Designing a nanobody against the flagellar protein FliS

This site on the bacterial flagellar protein FliS poses a mixed chemical problem. Its helices display aliphatic and aromatic side chains among charged and amide groups, so a binder must cover greasy surface while leaving the polar groups with partners or access to water. The binder here is a nanobody of 112 residues. All structures and outcomes below are computed, and none is measured in an experiment.

Target sequence: MNNDKIREVYQKIIEVSNQFLIDCNYSSISLLENRDPNIEAIVKDLNMFSAILKKLASDNAENLAMSNRIEYYVMIMRNIALAISEKNEDALTEAIKLLDSLGVVDLHKHGC

Starting nanobody: EVQLVESGGGLVQAGGSLRLSCVASGINIGFLTVAWYRQPPGNERDWVATIRFGGTDYADSVKGRFTVSRDNAKNTLYLQMNSLEPEDTATYYCWDSLLQIWGQGTLVTVSS

Computed backbone of the complex, before any changes:
């Protein structure tokens, strides 16, 4: 069944992303001088798992919606990694704002 | 299976304290936006507190009394509730922004 494979793939995406953020810690991300030496490998893994997830989830609307949210999350993680590697404070600030807003738009719909 | 499981609810006297836990499985909630909601008997589900990558936010009714935190090693979200009042009586739920899933809830009853 595709749902078990879909779960395994997005769990991998979350694991890679969390390890990346742990390795950078909040203060390292803020400073831009503390690059994770594994940034290229992390971005490669995220792109690979995101492509696999997109293929697996394309066969029904609920799985596709979930995969689109996870792809957006992957884009945010790539933006953080790129901002760190280029020492671009403005890009890092924007990427963190997107991370903070992820999924928040639906909070008001549950109240409405 | 992806699950959020709340625990720590119970009966407590007004002025007392409780600590709620939300253990995630099948998803790593590390740096995601996650939140606590509550549903008082016979009422709608109300937002209580949010923990984001960049900070925390609280409903006015709980600010100063409740503290949200997380332990990434245990994949667990916490809600420390102090100075409890009868108005805090509700079923408490945790919520994940990425997959937009709810826990089953834990009941808190505050007696006068």

Numbering is sequential along each chain and follows no antibody scheme. In the starting model, all three binding loops meet FliS: CDR1 near target Asn18, CDR2 near target Asp100, and CDR3 near target Arg69. Each step makes replacements in the parent, meaning the best design so far, and is compared with it.

1. Were the binder to carry S97N+L98F, how would it fare against the parent? Likely far worse. In the parent, binder Ser97 rests on target Gly103, while binder Leu98 nestles among target Ile14, Arg69, Ile70 and Tyr73 and makes a backbone hydrogen bond to that arginine. The variant cannot be placed reliably on FliS. Both new side chains are larger, so crowding is plausible, but neither can be blamed alone.

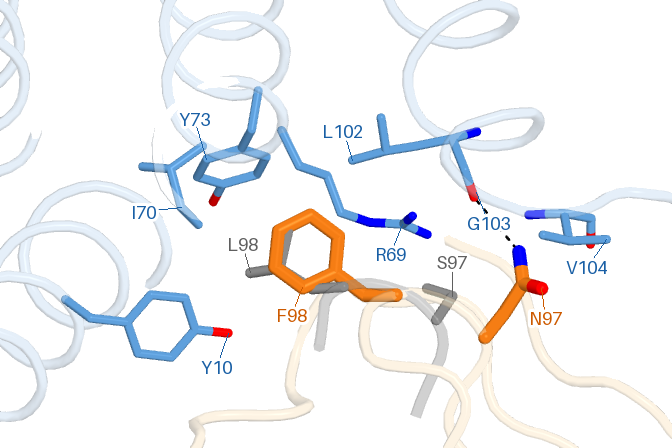
S97N+L98F near target Tyr10, Arg69, Ile70, Tyr73 and Gly103, with old side chains in gray, new ones in orange and target residues in blue. The close-ups each come from a single predicted structure, whose polar contacts are dashed; a bond that most other predictions lack is treated as absent in the text.

2. Does F53Y+L98F improve predicted binding, or is it a liability? It is a large liability. Binder Phe53 originally lies against target Tyr26, Ile96 and Leu99, and tyrosine adds a hydroxyl to its ring. The modelled complex is too uncertain to show new contacts. Since L98F also appears in the first step, suspicion falls on fitting a rigid ring into the leucine's space.

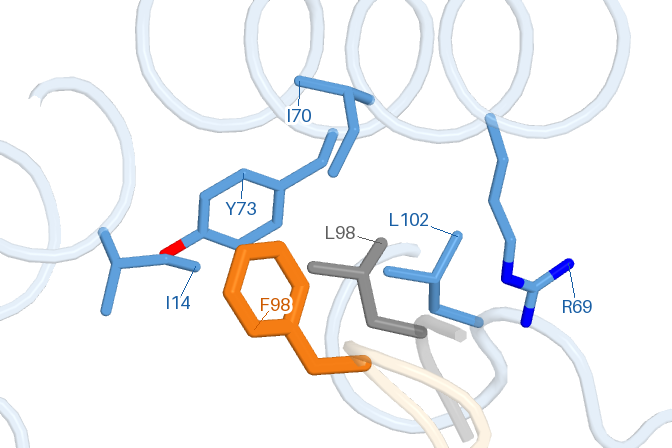
L98F among target Ile14, Arg69, Ile70, Tyr73 and Leu102.

3. Is G26V+L98W predicted to strengthen or weaken binding? To weaken it greatly, leaving no dependable bound arrangement. The backbone of binder Gly26 hydrogen bonds to target Gln11 in the parent, and valine may restrict the shape this requires. Tryptophan puts a still larger ring at binder position 98, which fits the crowding idea without proving it.

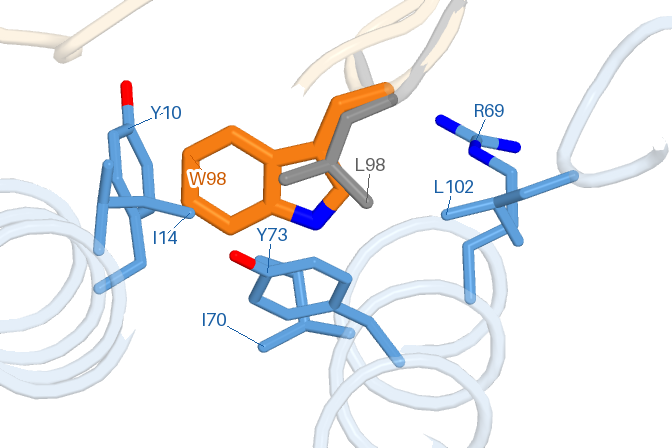
L98W laid onto the parent's pose, near target Ile14, Arg69, Ile70 and Tyr73.

4. Is the interaction likely to be reinforced by F53H+L98E? No, it is likely undermined severely. Both binder positions face largely hydrophobic patches in the parent, and both become more polar. The variant's contacts are unresolved, but burying glutamate beside target Ile14 and Ile70 could cost more than nearby target Arg69 repays.

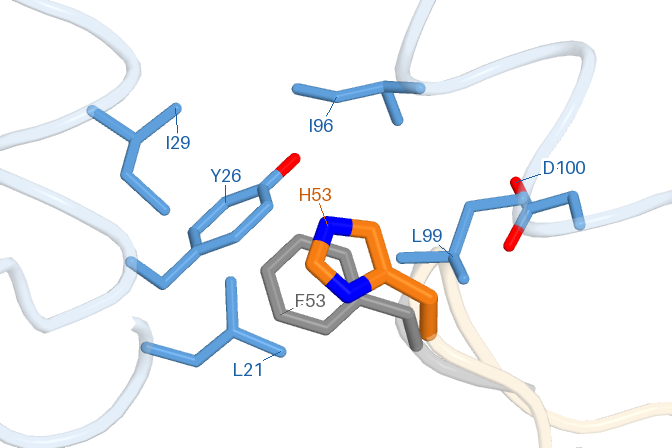
F53H laid onto the parent's pose, near target Tyr26, Ile96, Leu99 and Asp100.

5. How would a binder carrying L32V+R52P compare with the parent? It would likely be far worse. Binder Leu32 touches target Tyr73, and binder Arg52 forms a salt bridge with target Asp100. Valine has less reach, while proline removes the charge and constrains the backbone. Either could explain why no convincing complex emerges.

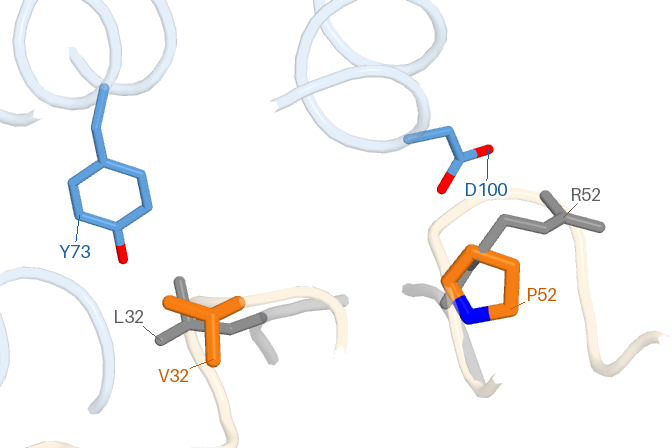
L32V+R52P laid onto the parent's pose, with target Tyr73 and Asp100.

6. Is R52Y+F53Q an improvement in predicted binding or a liability? A liability, though milder than the earlier ones. Tyrosine cannot reproduce the salt bridge to target Asp100, and glutamine is probably a poorer partner for target Ile96 and Leu99. These are inferences, since the variant's placement is uncertain. The starting design remains the parent.

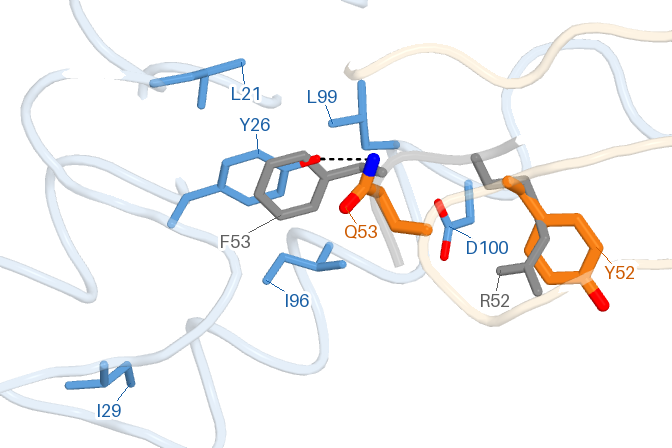
R52Y+F53Q beside target Tyr26, Ile96, Leu99 and Asp100.

7. Is F53L expected to strengthen binding or weaken it? To strengthen it, and this variant becomes the parent. Binder residue 53 gives up the ring's contacts with target Tyr26, Ile96 and Leu99, and instead lies against target Asp100, hydrogen bonding to it through the binder backbone. Elsewhere, binder Tyr37 gains a hydrogen bond to the backbone of target Leu107, binder Thr50 meets that same leucine, and binder Trp47 meets target His108. The smaller side chain may let the nanobody settle differently and bring its framework into play.

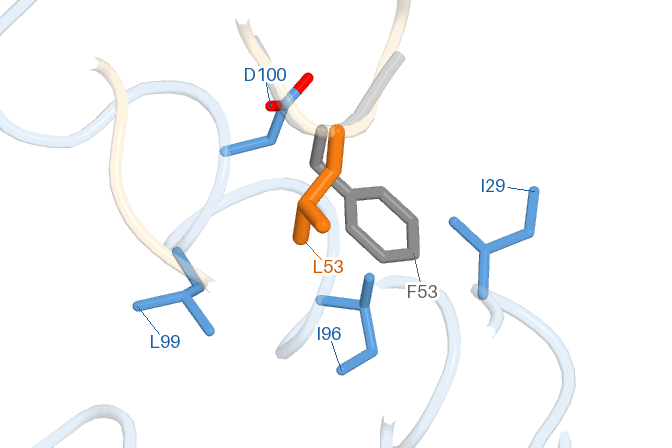
F53L near target Ile29, Ile96, Leu99 and Asp100, with the old binder laid onto the new pose.

8. Is I27R+L53V likely to reinforce the interaction? No, it likely undermines it badly, and the binder finds no clear seat. In the parent, binder Ile27 leans on target Ile14, an unpromising neighbor for a charged arginine. Valine branches close to the backbone and might disturb the hydrogen bond from binder position 53 to target Asp100. The two effects cannot be separated.

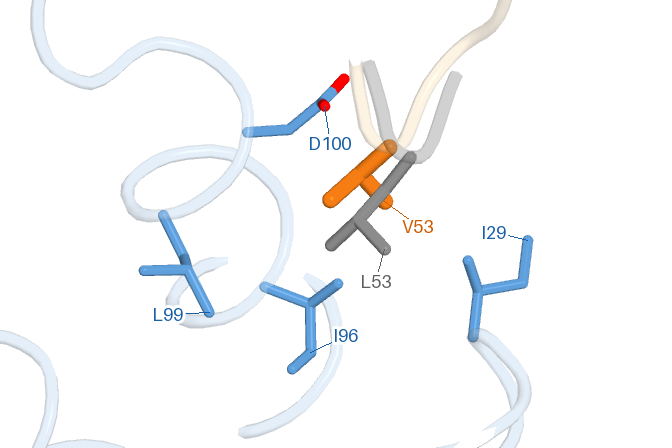
L53V laid onto the parent's pose, near target Ile96, Leu99 and Asp100.

9. Were the binder to carry L53Y+S97Y, how would it fare? Likely better than the parent, so both replacements are kept. Binder Tyr53 trades the leucine's contacts with target Asp100 for a hydrogen bond to target Asn25 and packing against target Ile96 and Leu99. Binder Tyr97 loses the serine's hydrogen bond to the backbone of target Leu102, but spreads across target Arg69, Leu102, Gly103 and Asp106. Binder Gly26 and Phe31 regain contacts, while binder Thr33 and Trp95 lose some. Broader coverage by the rings plausibly outweighs the losses, though neither tyrosine earns the credit alone.

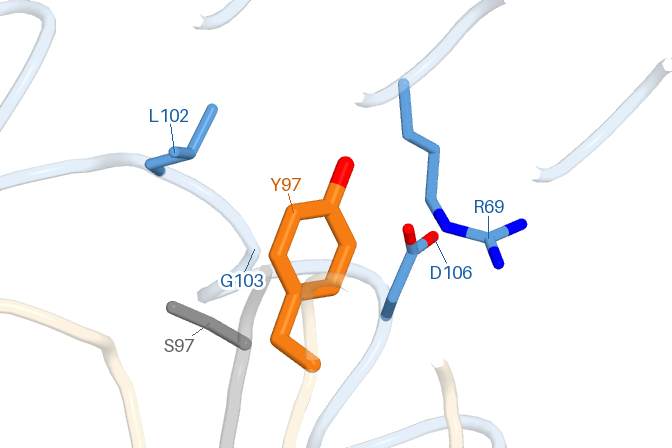
S97Y against target Arg69, Leu102, Gly103 and Asp106.

10. Does I27L help predicted binding, or is it a liability? It is a liability. Binder Ile27 sits against target Ile14, whereas leucine only grazes target Gln11 and Ile14. The neighboring binder Asn28 also loses its backbone hydrogen bond to target Asn18. Since leucine and isoleucine are isomers, the position of the branch seems to matter here.

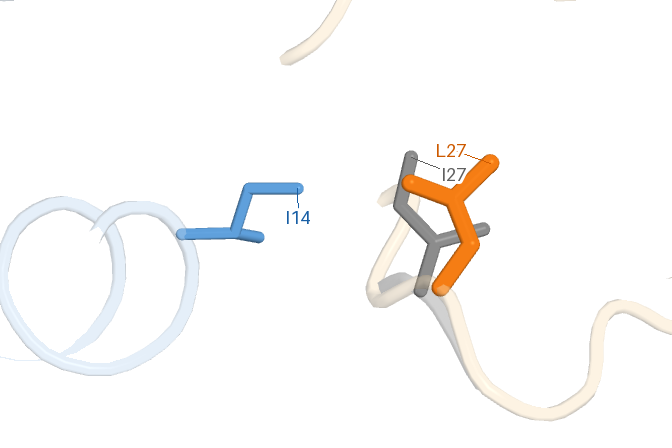
I27L beside target Ile14.

11. Is Y53T+L99Y predicted to strengthen or weaken binding? To weaken it sharply. Binder Leu99 lies against target Tyr10 and Met66 in the parent, where tyrosine may be too bulky. Threonine at binder position 53 may be too short to cover the patch around target Ile96. Without a trustworthy model of the complex, both explanations stay open.

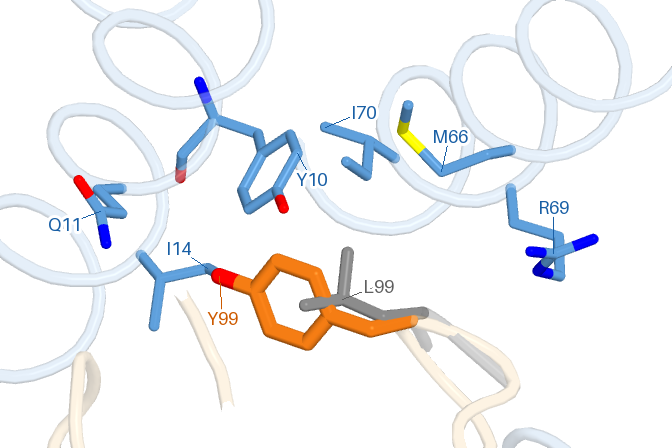
L99Y laid onto the parent's pose, near target Tyr10, Ile14 and Met66.

12. Is the interaction likely to be reinforced by A35L+L99Q? No, it is likely much weakened, and the new contacts cannot be read. Binder Ala35 only brushes target Leu107, but that need not mean a leucine has room. Glutamine at binder position 99 would offer a polar amide to target Tyr10 and Met66, probably a poorer match than hydrocarbon.

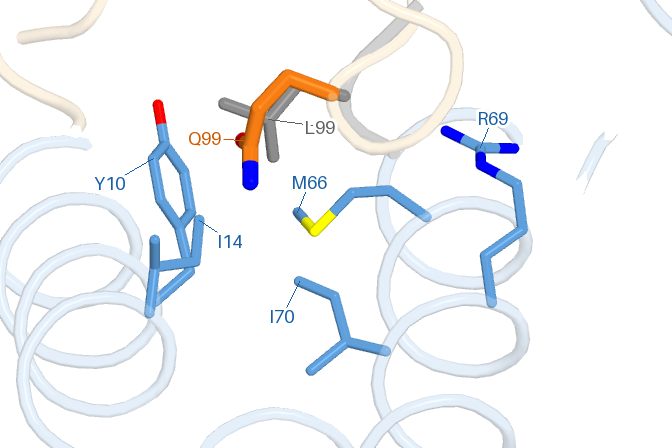
L99Q laid onto the parent's pose, near target Tyr10, Met66 and Ile70.

13. With I27T+L32I, how would the binder fare relative to the parent? Likely far worse, with no well-defined way of docking. Threonine shrinks the binder's side chain facing target Ile14 and makes it more polar, while isoleucine moves the branch in the one facing target Tyr73. One or both of these contacts may depend on a close match of shape.

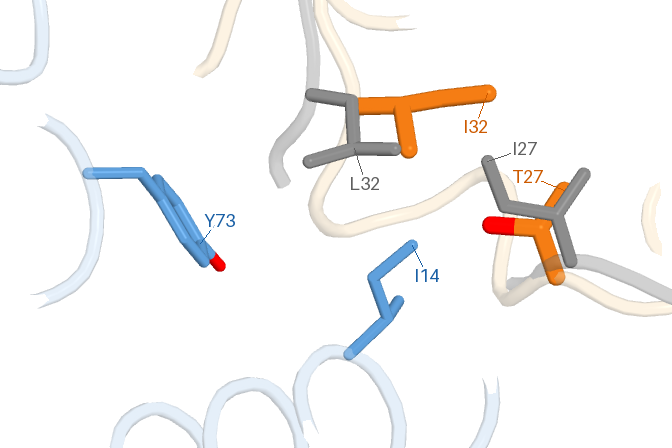
I27T+L32I laid onto the parent's pose, with target Ile14 and Tyr73.

14. Does G30I+G54L improve binding, or is it a liability? It is predicted to improve it, and both replacements pass into the parent. Binder Gly30 has no lasting contact with FliS, whereas isoleucine there reaches target Asn18. Binder Leu54 keeps the glycine's backbone hydrogen bond to target Asp100 and adds packing against target Ile96 and Asp100. The backbone of binder Gly55 now bonds to that aspartate too, although binder Asn28 loses its packing against target Asn18. Filling unused space probably helps, but each replacement's share is unknown.

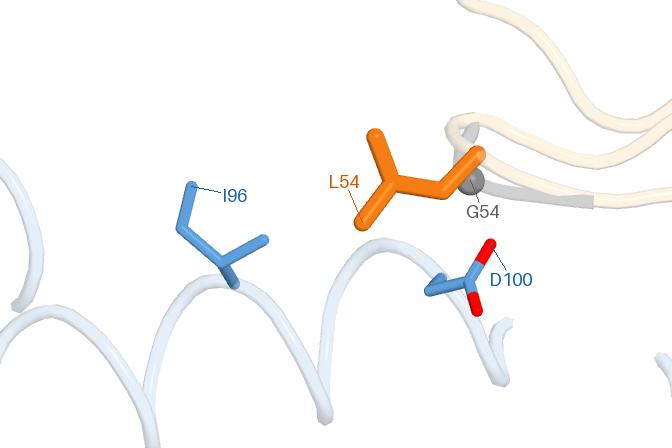
G54L beside target Ile96 and Asp100.

15. Is N28G predicted to strengthen or weaken binding? To weaken it greatly. The local contact does not explain this, because glycine keeps the backbone hydrogen bond to target Asn18. The losses lie farther away: binder Val2 leaves target Arg7 and Tyr10, and binder Trp47 leaves target Leu107. A more flexible CDR1 might alter how the whole nanobody sits.

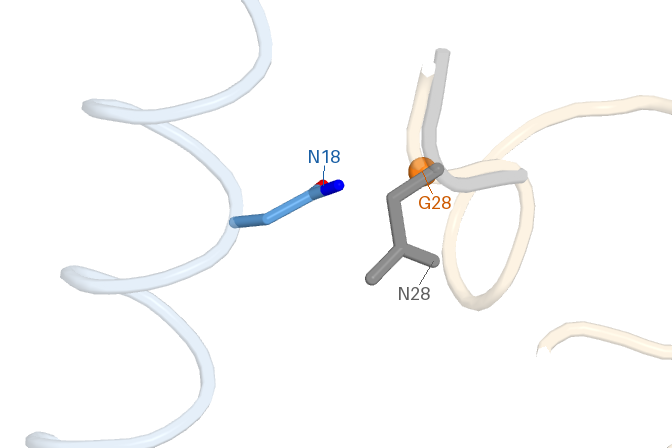
N28G beside target Asn18.

16. Is G55S+Y97L likely to reinforce the interaction? No, it likely undermines it by a wide margin. Binder Ser55 keeps the backbone hydrogen bond to target Asp100 and adds one from its side chain, but binder Arg52 loses its salt bridge and binder Leu54 its packing there. Binder Leu97 still touches target Leu102 and Gly103 and gains a backbone bond to target Arg69, yet lacks the ring's packing against that arginine and target Asp106. Binder Val2 also leaves target Tyr10, and fresh contacts from binder Ile27, Leu32 and Leu98 do not compensate. Competition for the aspartate, loss of the ring, or both may be responsible.

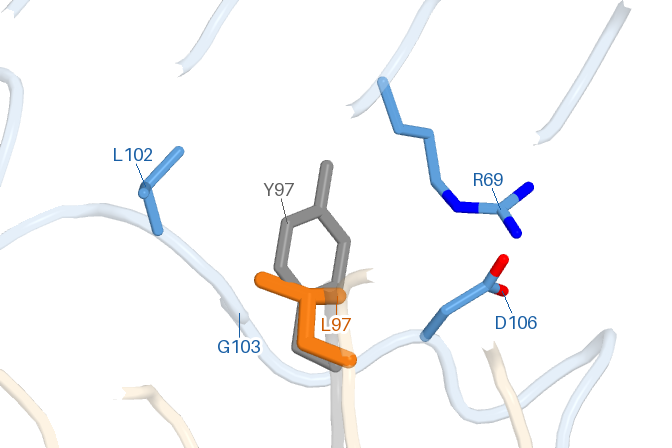
Y97L near target Arg69, Leu102, Gly103 and Asp106.

The best design overall comes from step 14. It carries G30I+F53Y+G54L+S97Y relative to the start, is predicted to bind far better, and has a confidently modelled interface.

Final nanobody: EVQLVESGGGLVQAGGSLRLSCVASGINIIFLTVAWYRQPPGNERDWVATIRYLGTDYADSVKGRFTVSRDNAKNTLYLQMNSLEPEDTATYYCWDYLLQIWGQGTLVTVSS

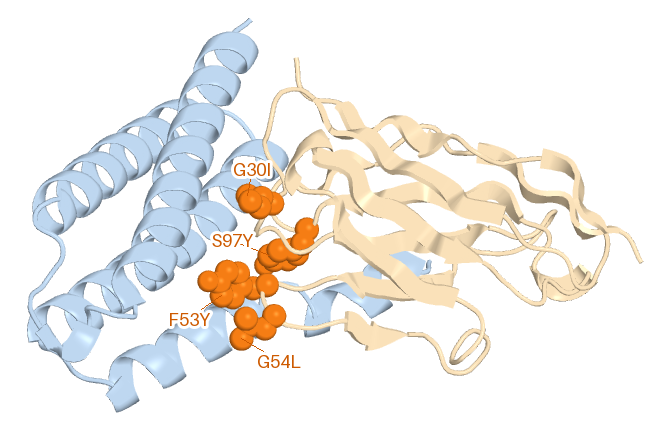
The whole final complex, with FliS in pale blue, the nanobody in pale orange and the side chains that differ from the start as orange spheres.

What, then, does FliS want from a binder? The predictions favor aliphatic side chains of the right shape on its hydrophobic helical surface: binder Ile27 at target Ile14, binder Leu32 at target Tyr73, binder Leu98 among target Ile14, Ile70 and Tyr73, and binder Leu99 at target Tyr10 and Met66. Of these, only position 27 is tested alone, so the case for the others rests on paired replacements.

Around target Asp100, they favor a positive charge at binder position 52 and hydrogen bonds from the CDR2 backbone. Binder position 53 does well with leucine, or with tyrosine when accompanied by binder Tyr97, whose ring covers the target loop at Leu102 and Gly103. Binder Ile30 and Leu54 together add useful packing, and binder Tyr37, Trp47, Thr50 and Trp95 gather around target Leu107.

The predictions argue against leucine at binder position 27 and glycine at 28. With less certainty about the individual cause, they also discourage rings or polar groups at binder positions 98 and 99, branching near the backbone at 32 or 53, and changes that cost binder Arg52 its salt bridge.